Heavy and light chain substitutions in an antibody Fv against CspA

The target was the bacterial cold shock-like protein CspA: MPSGTVKWFNDAKGFGFIQPDGGGADAFAHFSAIQAEGFKTLKEGARVEFELAEGAKGMMAMNIRPDPNTDTQAETSASPTAETGP

The starting Fv, numbered sequentially along each chain, was: VH: QVQLVESGGGVVRPGRSLRLSCAASGFLSILDFINWVRQAPGKGLEWVAYISLLDNAIYYRDSVKGRFTISRDDSKNTLYLQMNSLRTEDTAVYYCARDGITYDNGTAYLVGMDVWGLGTTVTVSS VL: DIVMTQSPLSLSVTPGEPASISCRSSQSVRVSKEYSLLDWYLQKPGHSPQLLIYLASNRFSGVPDRFSGSGSGTEYTLKISRVEAEDVGVYYCMQGYGRRYTFGQGTKLEIK

Every structure and outcome described here was computed, and none was measured.

Step 1. Heavy p.Leu54Val and light p.Val31Gly together were predicted to be deleterious, so the starting design remained the current lead. Heavy Leu54 in CDR-H2 had rested against target Phe28 and His30, and light Val31 in CDR-L1 against target Trp8 and Asn10. The variant could not be placed reliably on CspA. Both substitutions shortened a hydrophobic side chain next to an aromatic ring, which plausibly left the rings less well covered, but their effects were not separated.

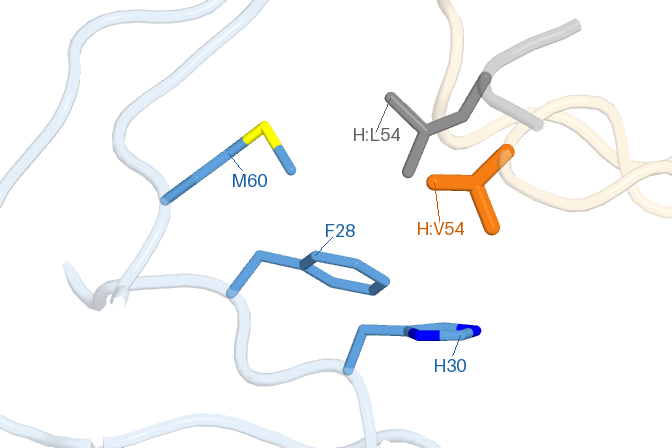
Heavy p.Leu54Val is shown with the old side chain in gray, the new one in orange, and target Phe28, His30 and Met60 in blue. These views use one predicted model apiece and draw its polar contacts as dashes; the discussion ignores those that don't recur across predictions.

Step 2. With heavy p.Thr107Trp, predicted binding was weaker than for the starting design, and the substitution was dropped. This CDR-H3 threonine had only grazed target Lys7 and Asp26. A bulky indole may have been hard to fit between heavy Gly106 and Ala108, whose backbones hydrogen-bonded to target Asp26, though the modelled complex was too uncertain to confirm this.

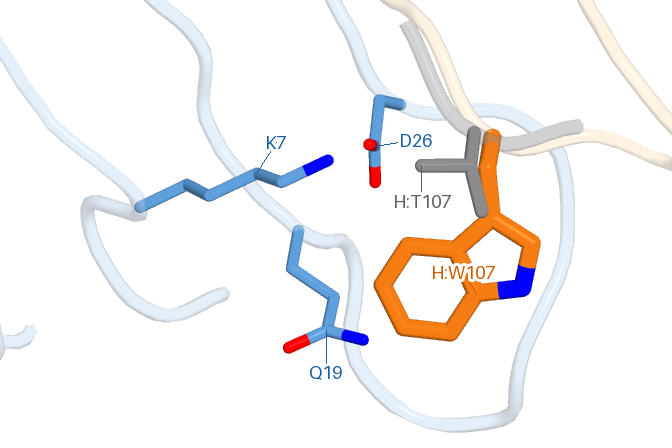
Heavy p.Thr107Trp is shown with target Lys7, Gln19 and Asp26.

Step 3. The pairing of heavy p.Asp55Tyr with light p.Tyr97Asn came out behind in the prediction and was not kept. Heavy Asp55 in CDR-H2 had lain against target His30 and hydrogen-bonded to it, while light Tyr97 in CDR-L3 had bonded through its backbone to target Asn10. No dependable binding arrangement emerged, so it was unclear whether the cost came from enlarging the aspartate, removing the light chain's ring, or both.

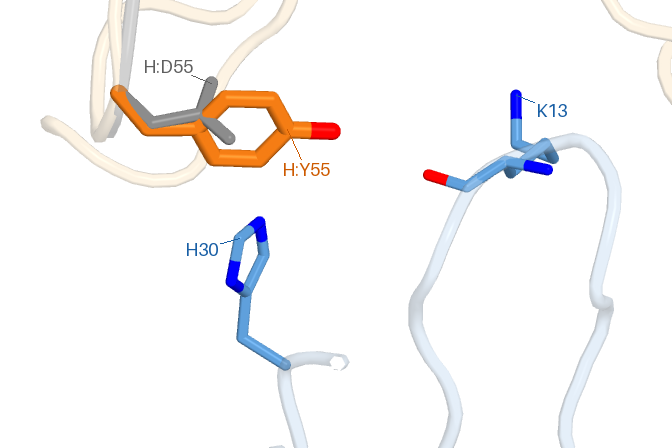
Heavy p.Asp55Tyr is shown with target Lys13 and His30, the variant being superimposed on the earlier design's pose.

Step 4. Heavy p.Leu110Tyr with light p.Gly98Asp was predicted to be beneficial, and this variant became the current lead. Heavy Leu110 in CDR-H3 had sat among target Trp8, Lys13 and Phe15. Tyrosine preserved that packing and added a hydrogen bond to the lysine, as suits a ring with a polar tip at a site combining aromatic and charged groups. Light position 98 in CDR-L3 stayed at the fringe of target Ala12 and Lys13. Elsewhere, heavy Phe33 gained contact with target Lys13, while heavy Asp55, Ile101 and Tyr103 lost packing against target His30, Phe28 and Gly58, respectively. The contacts pointed toward the new tyrosine, but neither substitution was tested alone.

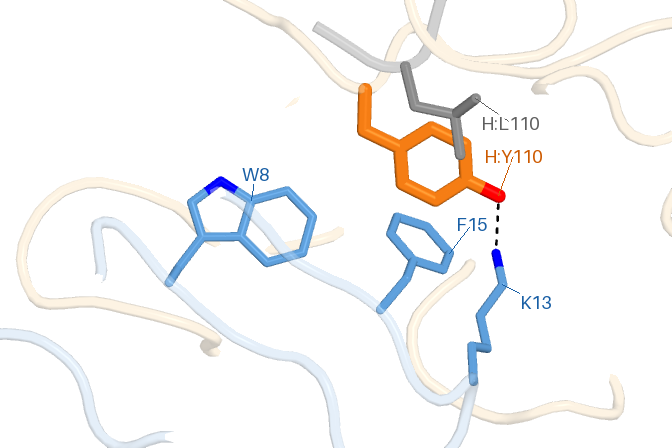
Heavy p.Leu110Tyr is shown with target Trp8, Lys13 and Phe15.

Step 5. Light p.Ser32Arg made predicted binding far weaker than that of the current lead and was discarded. The CDR-L1 serine had nestled against target Glu44. Although arginine can pair with glutamate, the variant yielded no credible complex. One reading is that this spot had room for a small residue but not for a long, charged one.

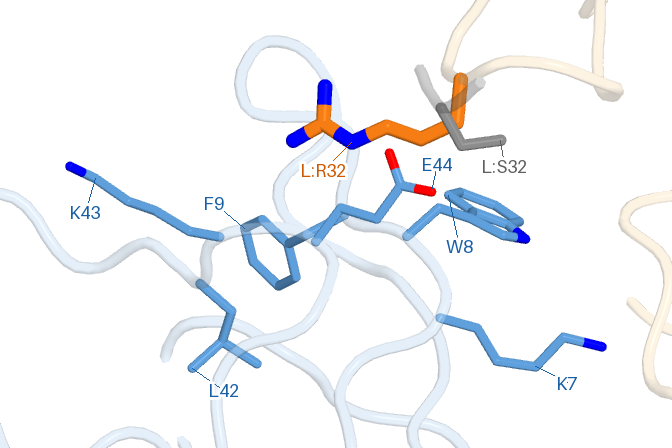
Light p.Ser32Arg is shown with target Lys7, Trp8, Lys43 and Glu44 among the surrounding residues.

Step 6. Light p.Tyr35His combined with light p.Tyr101Pro was predicted to be deleterious, leaving the current lead unchanged. In CDR-L1, histidine maintained the tyrosine's contact with target Trp8. In CDR-L3, proline gave up the hydrogen bond and nearly all the packing that light Tyr101 had offered target Lys13. The heavy chain's contacts also shifted: gains included a salt bridge from its Asp32 to target Lys57, and losses included CDR-H2 contacts with target Phe28 and His30. Proline, which lacks a hydroxyl and constrains the backbone, seemed the likelier cause, although it was not isolated.

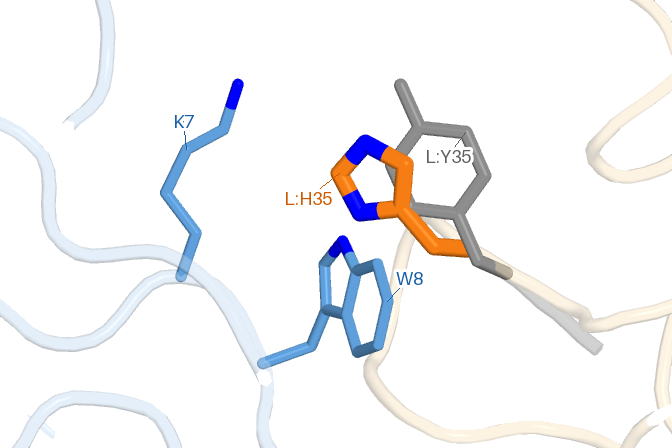
Light p.Tyr35His is shown with target Lys7 and Trp8.

Step 7. Heavy p.Phe33Leu fell behind the current lead in the prediction and was set aside. The CDR-H1 phenylalanine had pressed against target Lys13 and Phe15, whereas leucine scarcely reached the lysine and lost the ring contact. New packing of heavy Ile101 on target Phe28 and light Leu37 on target Lys13 did not compensate. This suggested that the position needed the reach and flat face of a ring as well as hydrophobicity.

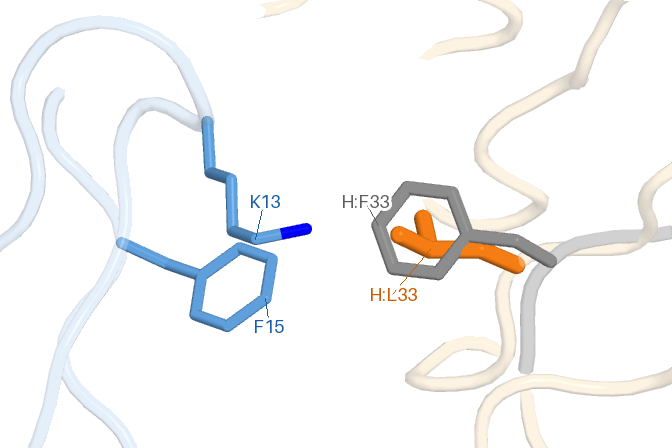
Heavy p.Phe33Leu is shown with target Lys13 and Phe15.

Step 8. Light p.Gly96Asn came out ahead in the prediction and joined the step 4 substitutions in the current lead. This CDR-L3 position made the same backbone hydrogen bond to target Lys13 before and after. The gains appeared in the heavy chain, where Asp32 formed a salt bridge with target Lys57, the backbone of heavy Ile101 bonded to that lysine, and heavy Tyr103 regained contact with target Gly58. Replacing a flexible glycine may have steadied the neighbouring loops, but the asparagine's own contacts did not explain the result.

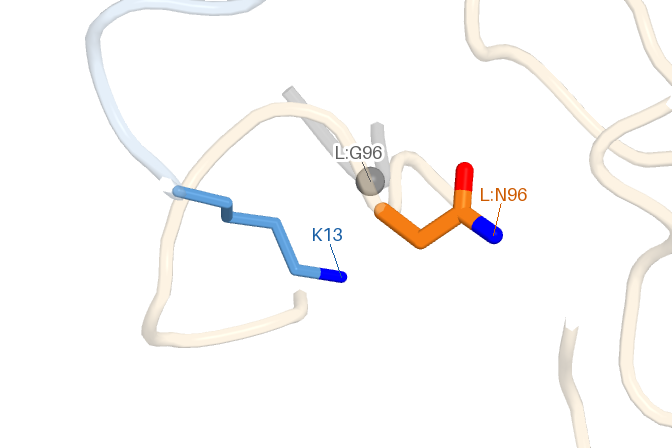
Light p.Gly96Asn is shown with target Lys13.

Step 9. For heavy p.Asp32Ser plus heavy p.Ala108Val, predicted binding was weaker, and neither was carried forward. Serine in CDR-H1 lost the salt bridge to target Lys57 and found no lasting partner. In CDR-H3, alanine had fitted against target Phe17 and Asp26 and bonded to the latter through its backbone, while valine met only target Ala25. Heavy Ser29 and Ile101 also lost packing, although light Leu37 gained some. Losing the charge pair or displacing the loop with a branched side chain could each have contributed.

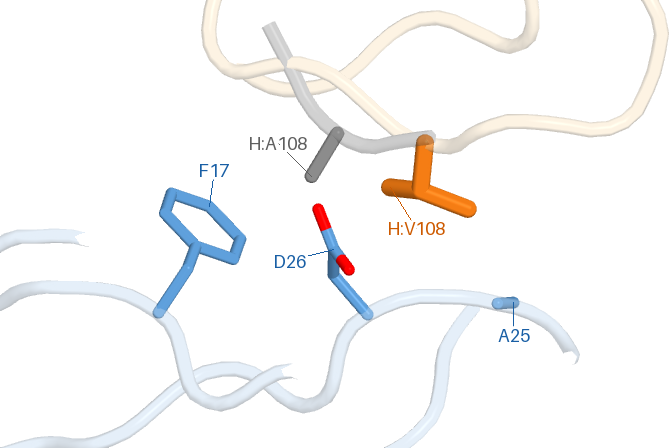
Heavy p.Ala108Val is shown with target Phe17, Ala25 and Asp26.

Step 10. Heavy p.Asp55His was predicted to be neutral, and the current lead stood. In that design, the CDR-H2 aspartate made only glancing contact with target His30. Histidine both packed against that residue and hydrogen-bonded to it, so the closer contact brought no evident advantage, perhaps because an exposed hydrogen bond largely replaces one to water.

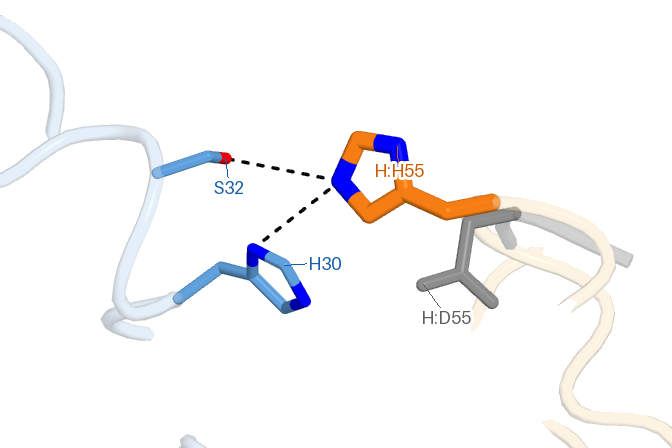
Heavy p.Asp55His is shown with target His30 and Ser32.

Step 11. Heavy p.Ile58Lys left predicted binding about the same and was not adopted. Neither residue at this CDR-H2 position engaged the target consistently, which probably explained why a charged side chain could stand in for a hydrophobic one.

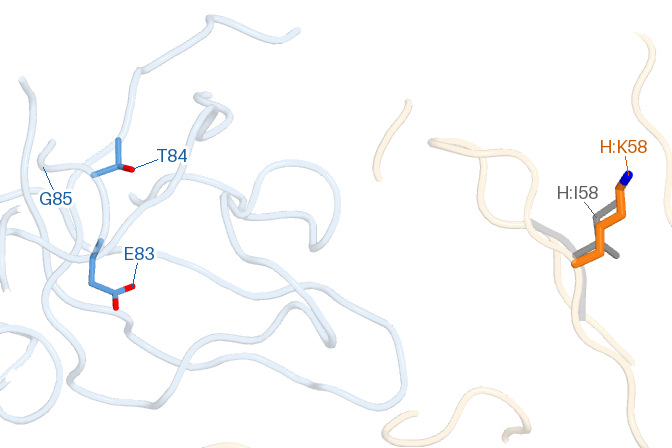
Heavy p.Ile58Lys is shown with target Glu83, Thr84 and Gly85.

Step 12. Light p.Tyr35Leu together with light p.Arg99Trp came out behind in the prediction, and both were dropped. Leucine retained little of the tyrosine's packing against target Trp8. In CDR-L3, arginine had hydrogen-bonded to the backbone of target Ala12, whereas tryptophan merely brushed that residue and target Lys13. Light Ser32 and Tyr97 also lost packing against target Glu44 and Asn10, respectively. Each substitution gave up an interaction, so either could have been responsible.

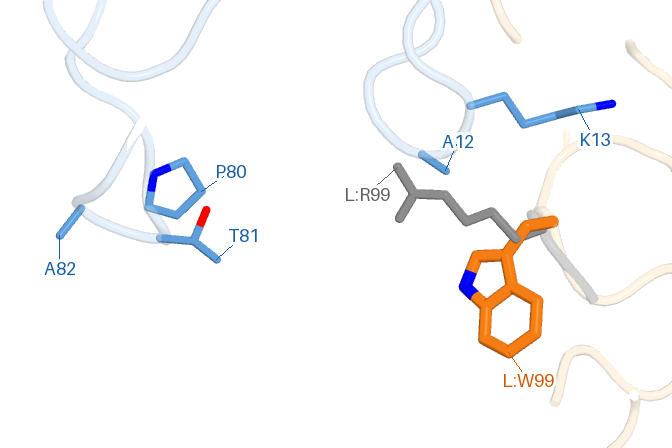
Light p.Arg99Trp is shown with target Ala12, Lys13, Pro80, Thr81 and Ala82.

Step 13. Heavy p.Ser29Glu came out level with the current lead in the prediction and was not retained. Like serine, the CDR-H1 glutamate lay against target Lys57, and it formed no salt bridge despite its opposite charge. Heavy Arg98 no longer sat close to that lysine, but easing this potential repulsion made no clear difference.

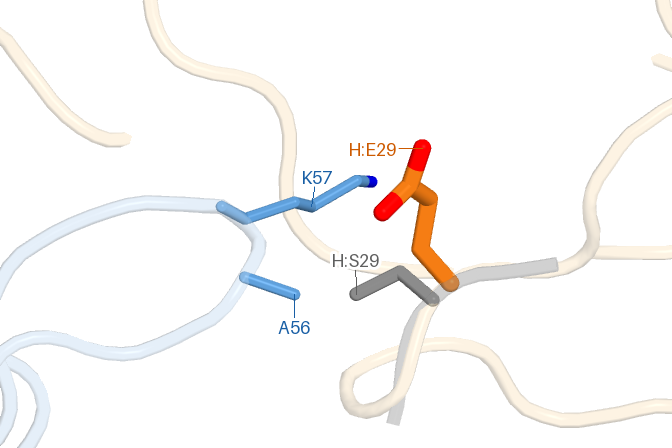
Heavy p.Ser29Glu is shown with target Ala56 and Lys57.

Step 14. Heavy p.Ala108Arg was predicted to be neutral, so alanine stayed. Arginine exchanged the contacts with target Phe17 and Asp26 for hydrogen bonds to the backbone of target Lys57 and Met59 and packing against target Gly58. Meanwhile, heavy Ile101 lost its bond to target Lys57, and heavy Tyr103 lost its hold on target Asp26. The long, flexible side chain apparently recovered about as much as it displaced, showing that this position did not strictly require a small residue.

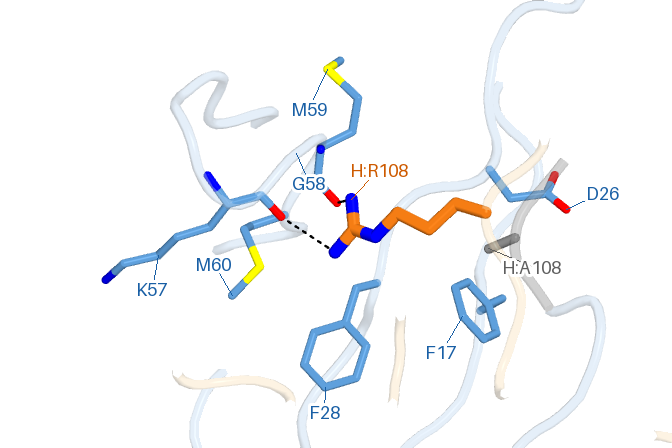
Heavy p.Ala108Arg is shown with target Phe17, Asp26, Lys57, Gly58 and Met59 among the surrounding residues.

Step 15. With heavy p.Ser29Pro and heavy p.Tyr103Trp, predicted binding was stronger, and both entered the current lead. Proline kept the contact with target Lys57 and may have stiffened CDR-H1. Tryptophan in CDR-H3 preserved the hydrogen bond to the backbone of target Asp26 and the contacts with target Lys57 and Gly58, while trading packing on the aspartate for packing on target Phe28. That ring was plausibly a better partner for a broad aromatic surface. Light Leu37 gained contact with target Trp8, whereas light Asn96 lost its bond to target Lys13 and light Tyr97 its packing on target Asn10. The benefit could be assigned only to the pair.

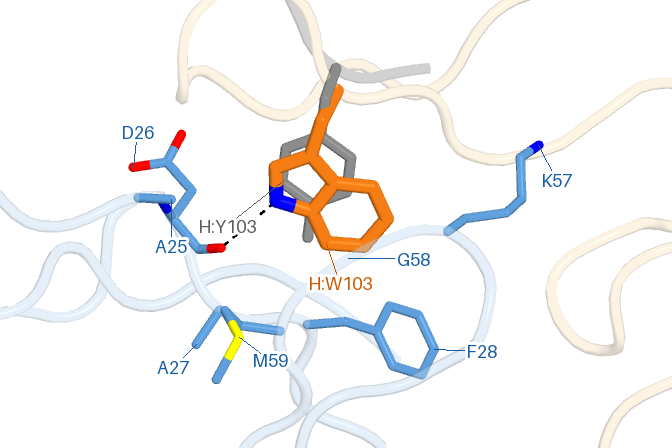
Heavy p.Tyr103Trp is shown with target Asp26, Phe28, Lys57 and Gly58 among the surrounding residues.

The best design of the series carried heavy p.Ser29Pro, p.Tyr103Trp and p.Leu110Tyr with light p.Gly96Asn and p.Gly98Asp. It came out far ahead of the starting design in the prediction, with a confidently modelled interface. Its sequence was: VH: QVQLVESGGGVVRPGRSLRLSCAASGFLPILDFINWVRQAPGKGLEWVAYISLLDNAIYYRDSVKGRFTISRDDSKNTLYLQMNSLRTEDTAVYYCARDGITWDNGTAYYVGMDVWGLGTTVTVSS VL: DIVMTQSPLSLSVTPGEPASISCRSSQSVRVSKEYSLLDWYLQKPGHSPQLLIYLASNRFSGVPDRFSGSGSGTEYTLKISRVEAEDVGVYYCMQNYDRRYTFGQGTKLEIK

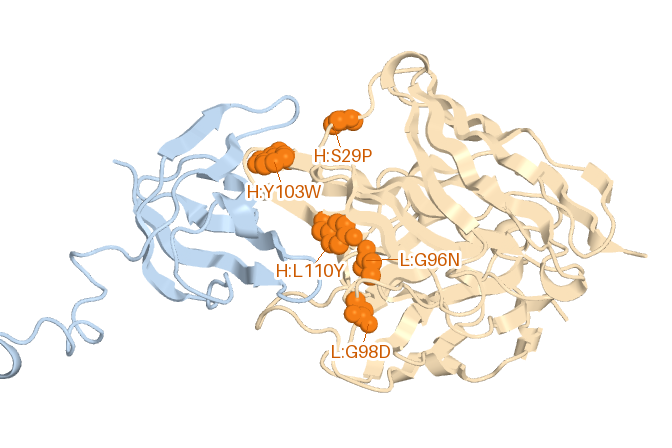
The whole final complex is shown with the target in pale blue, the binder in pale orange, and side chains that differ from the start as orange spheres.

Overall, the predictions favored covering the aromatic strand residues of CspA, namely Trp8, Phe15, Phe17 and Phe28, with hydrophobic side chains. CDR-H3 carried much of this through heavy Ile101 and through rings able to hydrogen-bond at heavy 103 and 110, although each ring arrived alongside another substitution. Phenylalanine was preferred to leucine at heavy 33, and heavy Leu31 and Leu54 and light Val31 and Leu37 completed the cover. Around it, the favored design offered tyrosines at heavy 110 and light 101 to target Lys13, and backbone hydrogen bonds to target Asn10, Asp26 and Glu44. Asparagine was preferred to glycine at light 96, probably for an indirect reason.

The predictions were indifferent to glutamate at heavy 29, histidine at heavy 55, lysine at heavy 58 and arginine at heavy 108. They disfavored paired substitutions that trimmed the hydrophobic cover, replaced the light chain's interface tyrosines, or combined loss of heavy Asp32 with valine at heavy 108. They also argued against tryptophan at heavy 107 and, most strongly, against arginine in place of the small serine at light 32.